Researcher: The target is a HigB family toxin of a type II toxin-antitoxin system, from unclassified Caldilineaceae.

Target sequence: MDLINEPIIDRAKRKHADARDWLTNWCHEVRSSSWENPDAVRNLFPRASILPDNRVVFRVKGNRYRLIVHIDYRKGIVVAVFFGTHAEYDEFNAREA

Starting nanobody: QVQLVESGGGLVQAGGSLRLSCAASGFTIDGYFSAWYRQAPGKEREWVAAILDDGITTKYADSVKGRFTISRDNAKNTVYLQMNSLKPEDTAVYYCYVAAVRQYWGQGTQVTVSA

Co-folded model of the target and the binder:
Amino acid sequence: MDLINEPIIDRAKRKHADARDWLTNWCHEVRSSSWENPDAVRNLFPRASILPDNRVVFRVKGNRYRLIVHIDYRKGIVVAVFFGTHAEYDEFNAREA
Amino acid sequence: QVQLVESGGGLVQAGGSLRLSCAASGFTIDGYFSAWYRQAPGKEREWVAAILDDGITTKYADSVKGRFTISRDNAKNTVYLQMNSLKPEDTAVYYCYVAAVRQYWGQGTQVTVSA
Repeated sequence: MDLINEPIIDRAKRKHADARDWLTNWCHEVRSSSWENPDAVRNLFPRASILPDNRVVFRVKGNRYRLIVHIDYRKGIVVAVFFGTHAEYDEFNAREA
Repeated sequence: QVQLVESGGGLVQAGGSLRLSCAASGFTIDGYFSAWYRQAPGKEREWVAAILDDGITTKYADSVKGRFTISRDNAKNTVYLQMNSLKPEDTAVYYCYVAAVRQYWGQGTQVTVSA
């Protein structure tokens, strides 16, 4: 897969040292994988949440962080759209409800 | 109601410039990842440019780097794409994309670049 918006991941690694190794491995898996469908994603990341409109939520360090992506399975593109703590995710979601 | 409305598309000669606008209503764009995508006839939709919630970090597709500039004005709740040195290959429908926990797509604006 081709990873777009990698700077959000780089910021997350700098801000959250405990997520750095997980995010480094995640970027490696994304670049070395050919995900044709959501099942391919869940084979590698069984705890990922598959959402409508080609979105996926990854749980980072148990439930401490959420990484949200948009995936174009046909073009082989992954766009990182959000990284934050569980509290930041909930606050953002409540603000839009 | 939540909407993204693109404007500023049209017909332009090669070498010309256009500025696209994407106005958001029903939510604030602050704190969102923002991007432009495009779809040419007979092709799949492709990513063009992105700007993060900080309004500083930008990224571009290789095909537009140095020619296009993405920006955002949180006070106007609007994302922009300045397109310079346009080529016929830039002819497409341009879509605004805004996402974080939720995601929104605009309806698209046509850009046509004639030789």

Modeller: The structures and binding effects here are inferred by computation, not measured.

Researcher: Numbering each chain sequentially, what do the replacements L52V and D54F do in the nanobody's CDR2?

Modeller: The starting design, our reference, has no reliable pose, so the old residues have no assignable contacts. Predicted binding is reduced, and the pose stays uncertain.

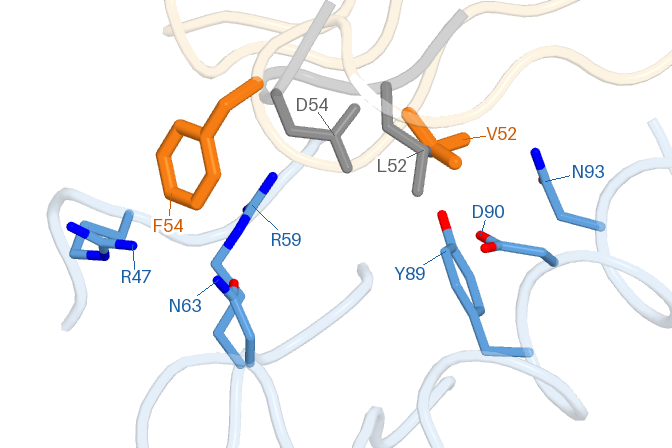
L52V and D54F near target R47, R59 and Y89, with the old binder overlaid on the new pose (old side chains gray, new orange, target blue). Only one of the repeated predictions is pictured each time, with dashes for its possible hydrogen bonds; the text goes by what most predictions agree on, which may be fewer bonds.

Researcher: What about F33L in CDR1 with Y97F at the base of CDR3?

Modeller: Their original partners are also unknown. This design comes out behind in the prediction, again without a dependable pose.

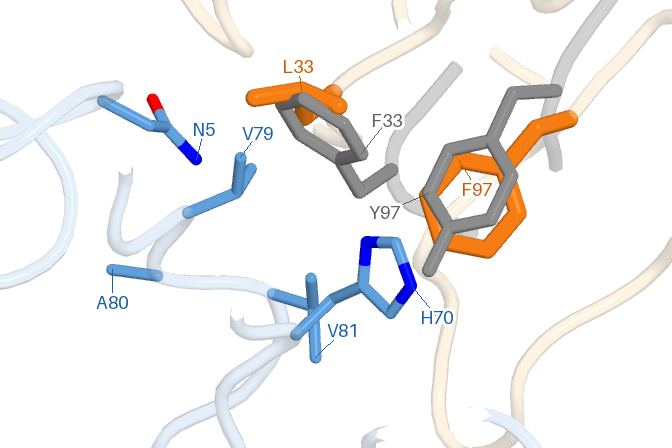
F33L and Y97F near target N5, H70 and V79.

Researcher: And G31I in CDR1 with Y97V?

Modeller: Predicted affinity decreases. Neither version is placed confidently, so contacts offer no explanation.

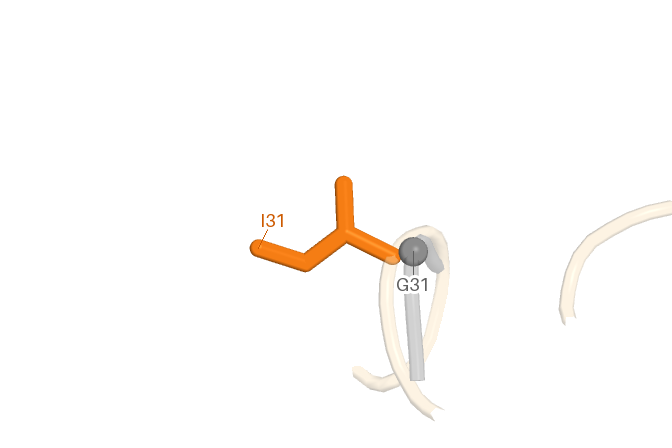
G31I, with the old binder overlaid on the new pose and no target residue close enough to draw.

Researcher: Suppose each loop changes, with Y32F, L52S and R102N.

Modeller: That is expected to be a weaker binder, and its placement remains unresolved.

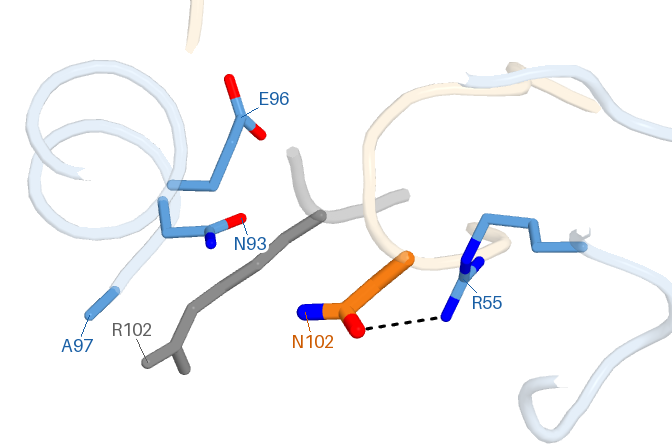
R102N near target R55, N93 and E96.

Researcher: How do the more polar L52N and A99E fare?

Modeller: They give a predicted loss, with no trustworthy interface to interpret. The starting design remains the reference.

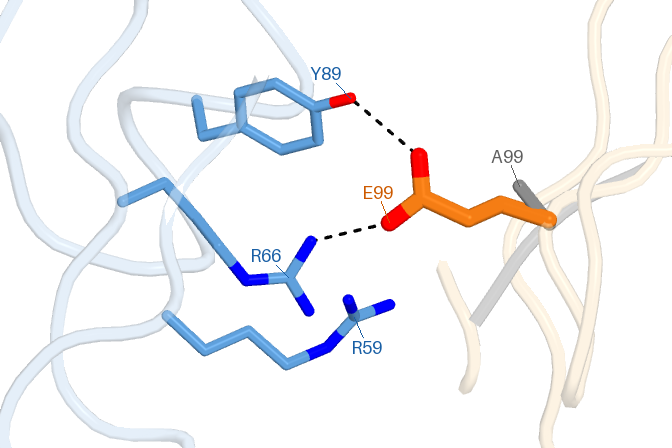
A99E near target R59, R66 and Y89, with the old binder overlaid on the new pose.

Researcher: What happens with A100R and R102W in CDR3?

Modeller: From the same uncertain start, predicted binding is improved, and a confident pose appears. R100 forms a salt bridge with target E96 and lies against F82 and F92, though near the like-charged R95. W102 rests on target N93, E96 and A97, with hydrogen bonds to N93 and E96. Charge pairing and a broad aromatic surface may together anchor the loop. Both carry forward into the new reference.

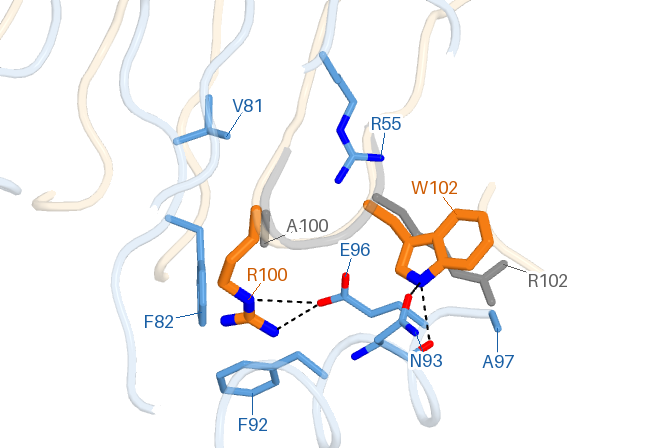
A100R and R102W near target F82, F92, N93 and E96.

Researcher: What if we enlarge two side chains, with F33W and V101L?

Modeller: In the reference, F33 touches target I4, N5, V79 and V81. V101 sits among target I68, F82, Y89, F92 and N93, its backbone bonded to R55. Predicted affinity decreases sharply, and the pose becomes unreliable. Crowding is plausible, but either replacement could be responsible.

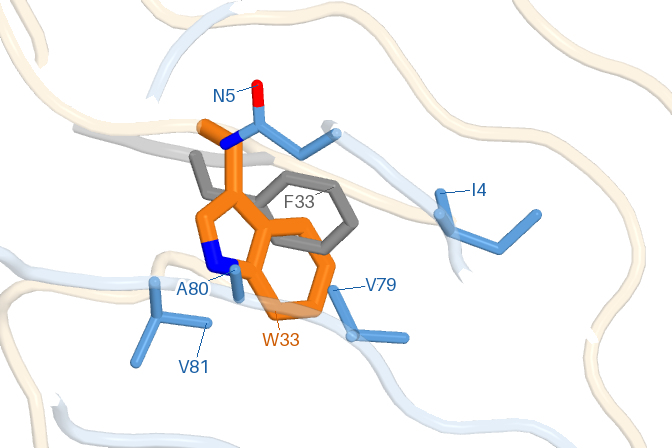
F33W near target I4, N5 and V79, with the variant overlaid on the earlier pose.

Researcher: And D53Q in CDR2 with Y104N in CDR3?

Modeller: Binder D53 hydrogen-bonds to target N5 and pairs with R11, while Y104 bonds to the backbone of target E96. The predicted loss is large, leaving no clear pose. Glutamine lacks the charge for that salt bridge and asparagine lacks tyrosine's reach, so both may matter.

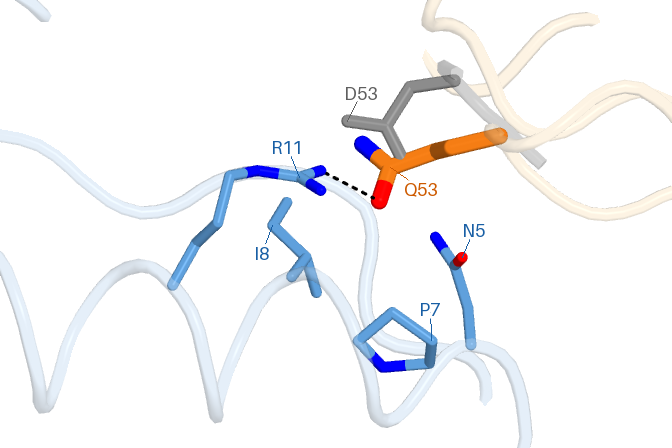
D53Q near target N5, P7 and R11.

Researcher: How about D30S, L52D and V101I?

Modeller: D30 has no consistent partner, L52 leans on target N5 and P7, and V101 occupies that largely aromatic patch. The design comes out far behind in the prediction and cannot be placed confidently. A charge against nonpolar P7 may be costly, though the other replacements could contribute.

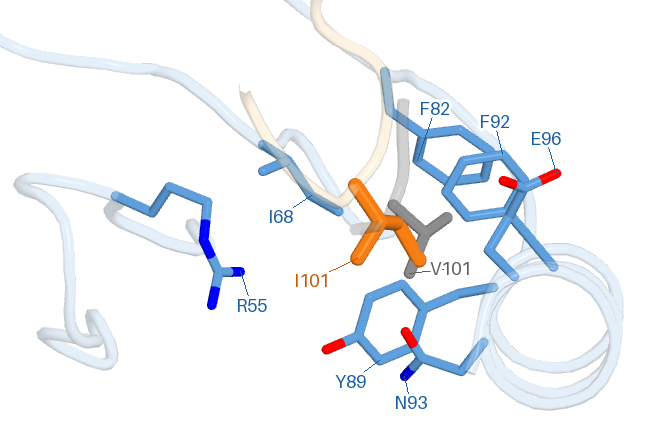
V101I near target R55, I68, F82 and F92.

Researcher: What does L52D do alongside Q103E?

Modeller: L52 again starts against target N5 and P7. Q103, in CDR3, touches target R55 and hydrogen-bonds to H70 and the backbone of target D53. Predicted binding is greatly reduced, with no settled pose. The shared L52D is a suspect, but E103 might also repel the target's D53.

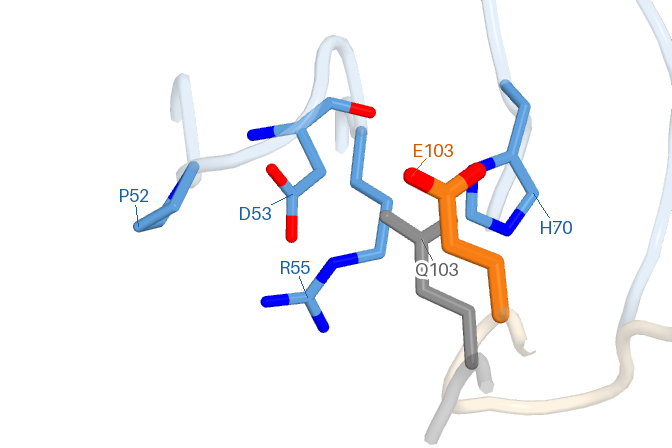
Q103E near target D53, R55 and H70.

Researcher: And L52A with V101L?

Modeller: These alter the same CDR2 contact with target N5 and P7, and the CDR3 contact around F92. This is expected to be a much stronger binder, and the pose shifts. A52 touches target P7. L101 lies against target R55, F92, N93, E96 and A97, with backbone hydrogen bonds to R55 and H70. Framework E44 gains a salt bridge to target K75, although binder contacts with V81 and I77 disappear.

The smaller residue at 52 may permit a seating that suits leucine at 101. V101L also appears in the predicted loss with F33W, so its partner replacement evidently matters. This becomes the reference.

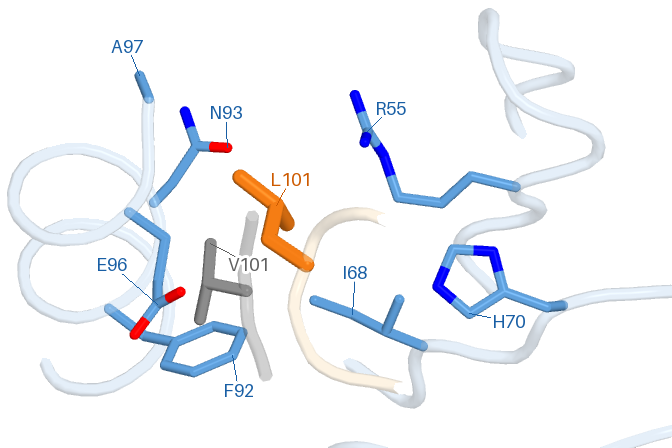
V101L near target R55, H70, F92 and E96.

Researcher: What follows from Y32A, F33V and A50F?

Modeller: Y32 touches target F92, F33 covers I4, N5 and V79, and A50, in CDR2, only grazes I4. Predicted affinity increases. A32 has no steady partner, V33 keeps N5 and V79, and F50 now packs against I4. Binder K59 also reaches I4, and R45 gains a backbone bond to target K75, while L101 leaves N93. Moving the aromatic bulk from 33 to 50 may cover hydrophobic I4 better, though no replacement is isolated. All three join the reference.

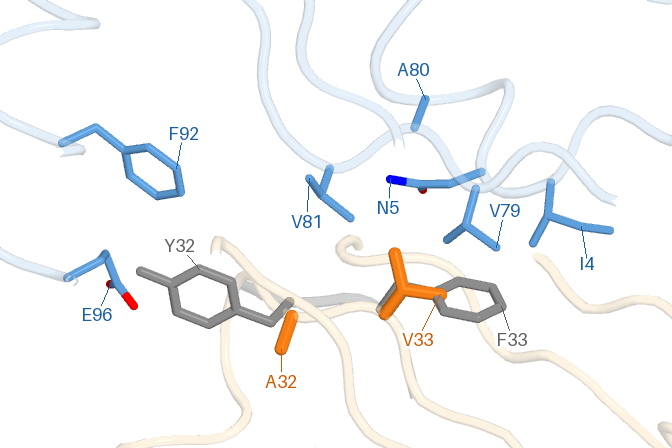
Y32A and F33V near target I4, N5, V79 and F92.

Researcher: What about R100N and W102L?

Modeller: R100 pairs with target E96, still near R95, and bonds to H70 through its backbone. W102 rests on target D53 and hydrogen-bonds to the E96 backbone. There is a large predicted loss, and confidence in the pose goes. Removing both the positive charge and the indole ring probably loosens CDR3.

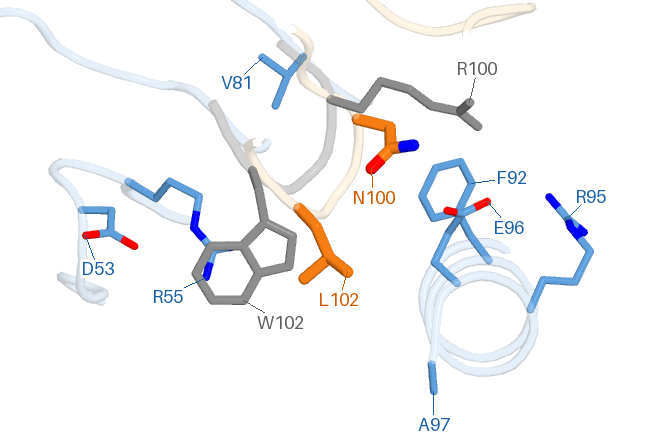
R100N and W102L near target D53, R55, R95 and E96.

Researcher: And Y97N with L101F?

Modeller: Y97 just brushes target V79, while L101 contacts R55, F92 and E96, with backbone bonds to R55 and H70. Predicted binding is strongly reduced. N97 has no lasting contact. F101 additionally touches target N93 and A97 but loses the R55 hydrogen bond. The ring may displace the loop, or Y97 may be needed to support the nanobody's fold.

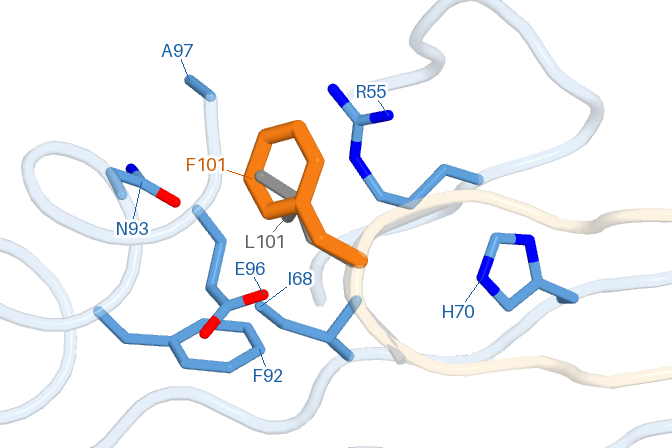
L101F near target R55, H70, F92 and N93.

Researcher: How do D53E and K59E fare in CDR2?

Modeller: Binder D53 pairs with target R11 and touches N5, bonding to it through the backbone. K59 pairs with target D2 and lies along I4. The design falls far behind in the prediction. E53 retains R11, bonds to N5 and touches I8, but E59 gives up D2 and I4 for P7. Binder V33 loses N5 and V79, and E44 loses target R74. Charge reversal near D2 is a likely cause, though the longer E53 could also disturb the fit.

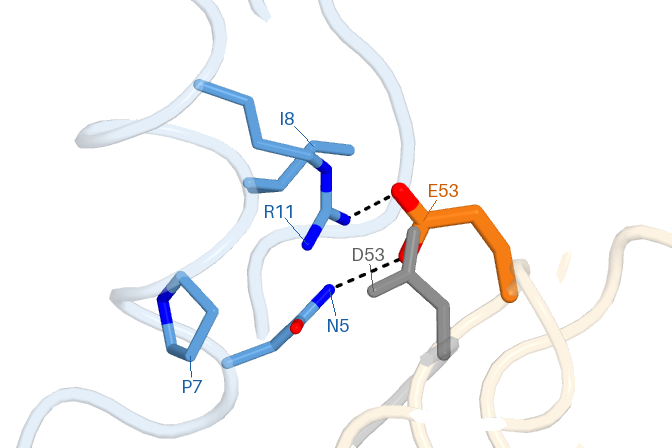
D53E near target N5, I8 and R11.

Researcher: What about F50H, Y97H and L101I?

Modeller: F50 covers target I4, Y97 skims V79, and L101 sits against R55, F92 and E96. This is expected to be a much weaker binder. H50 still touches I4, H97 has no steady partner, and I101 keeps its predecessor's contacts while adding N93. Binder W102 moves from target D53 to R55. Such similar contacts explain little, although polar histidine may suit I4 less well.

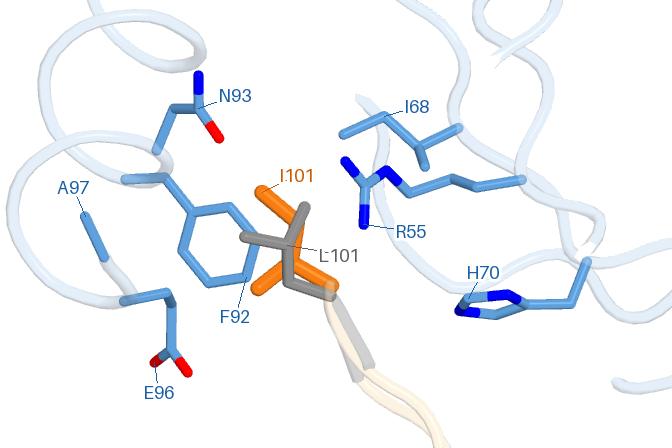
L101I near target R55, H70, F92 and E96.

Researcher: Which design is best overall?

Modeller: The reference carrying Y32A, F33V, A50F, L52A, A100R, V101L and R102W, with a confident interface and predicted binding far above the start.

Its sequence: QVQLVESGGGLVQAGGSLRLSCAASGFTIDGAVSAWYRQAPGKEREWVAFIADDGITTKYADSVKGRFTISRDNAKNTVYLQMNSLKPEDTAVYYCYVARLWQYWGQGTQVTVSA

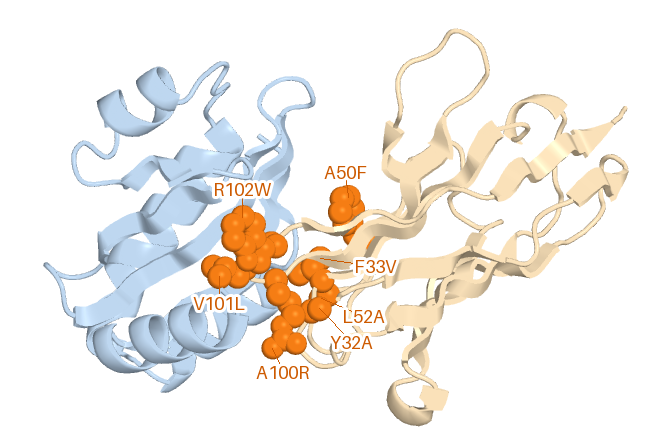
The final complex, with the target pale blue, the binder pale orange and the changed side chains as orange spheres.

Researcher: So what does this target want from a binder?

Modeller: In CDR3, the predictions favor positive R100 opposite target E96, aliphatic L101 against R55 and F92, aromatic W102 beside target D53, and neutral, polar Q103 at target D53 and H70. Around the target's N-terminal stretch, they favor compact V33 at N5 and V79, hydrophobic F50 on I4, and small A52 by P7. Complementary charges complete the interface: binder D53 with target R11, K59 with D2, and E44 with R74 and K75.

They disfavor designs that remove the charges at binder 53 or 100, put acids at 52, 59 or 103, enlarge 33, or replace Y97. Phenylalanine and isoleucine at 101 also appear only in predicted losses. Since the replacements always come in groups, these preferences are firmer for the combinations than for any single residue.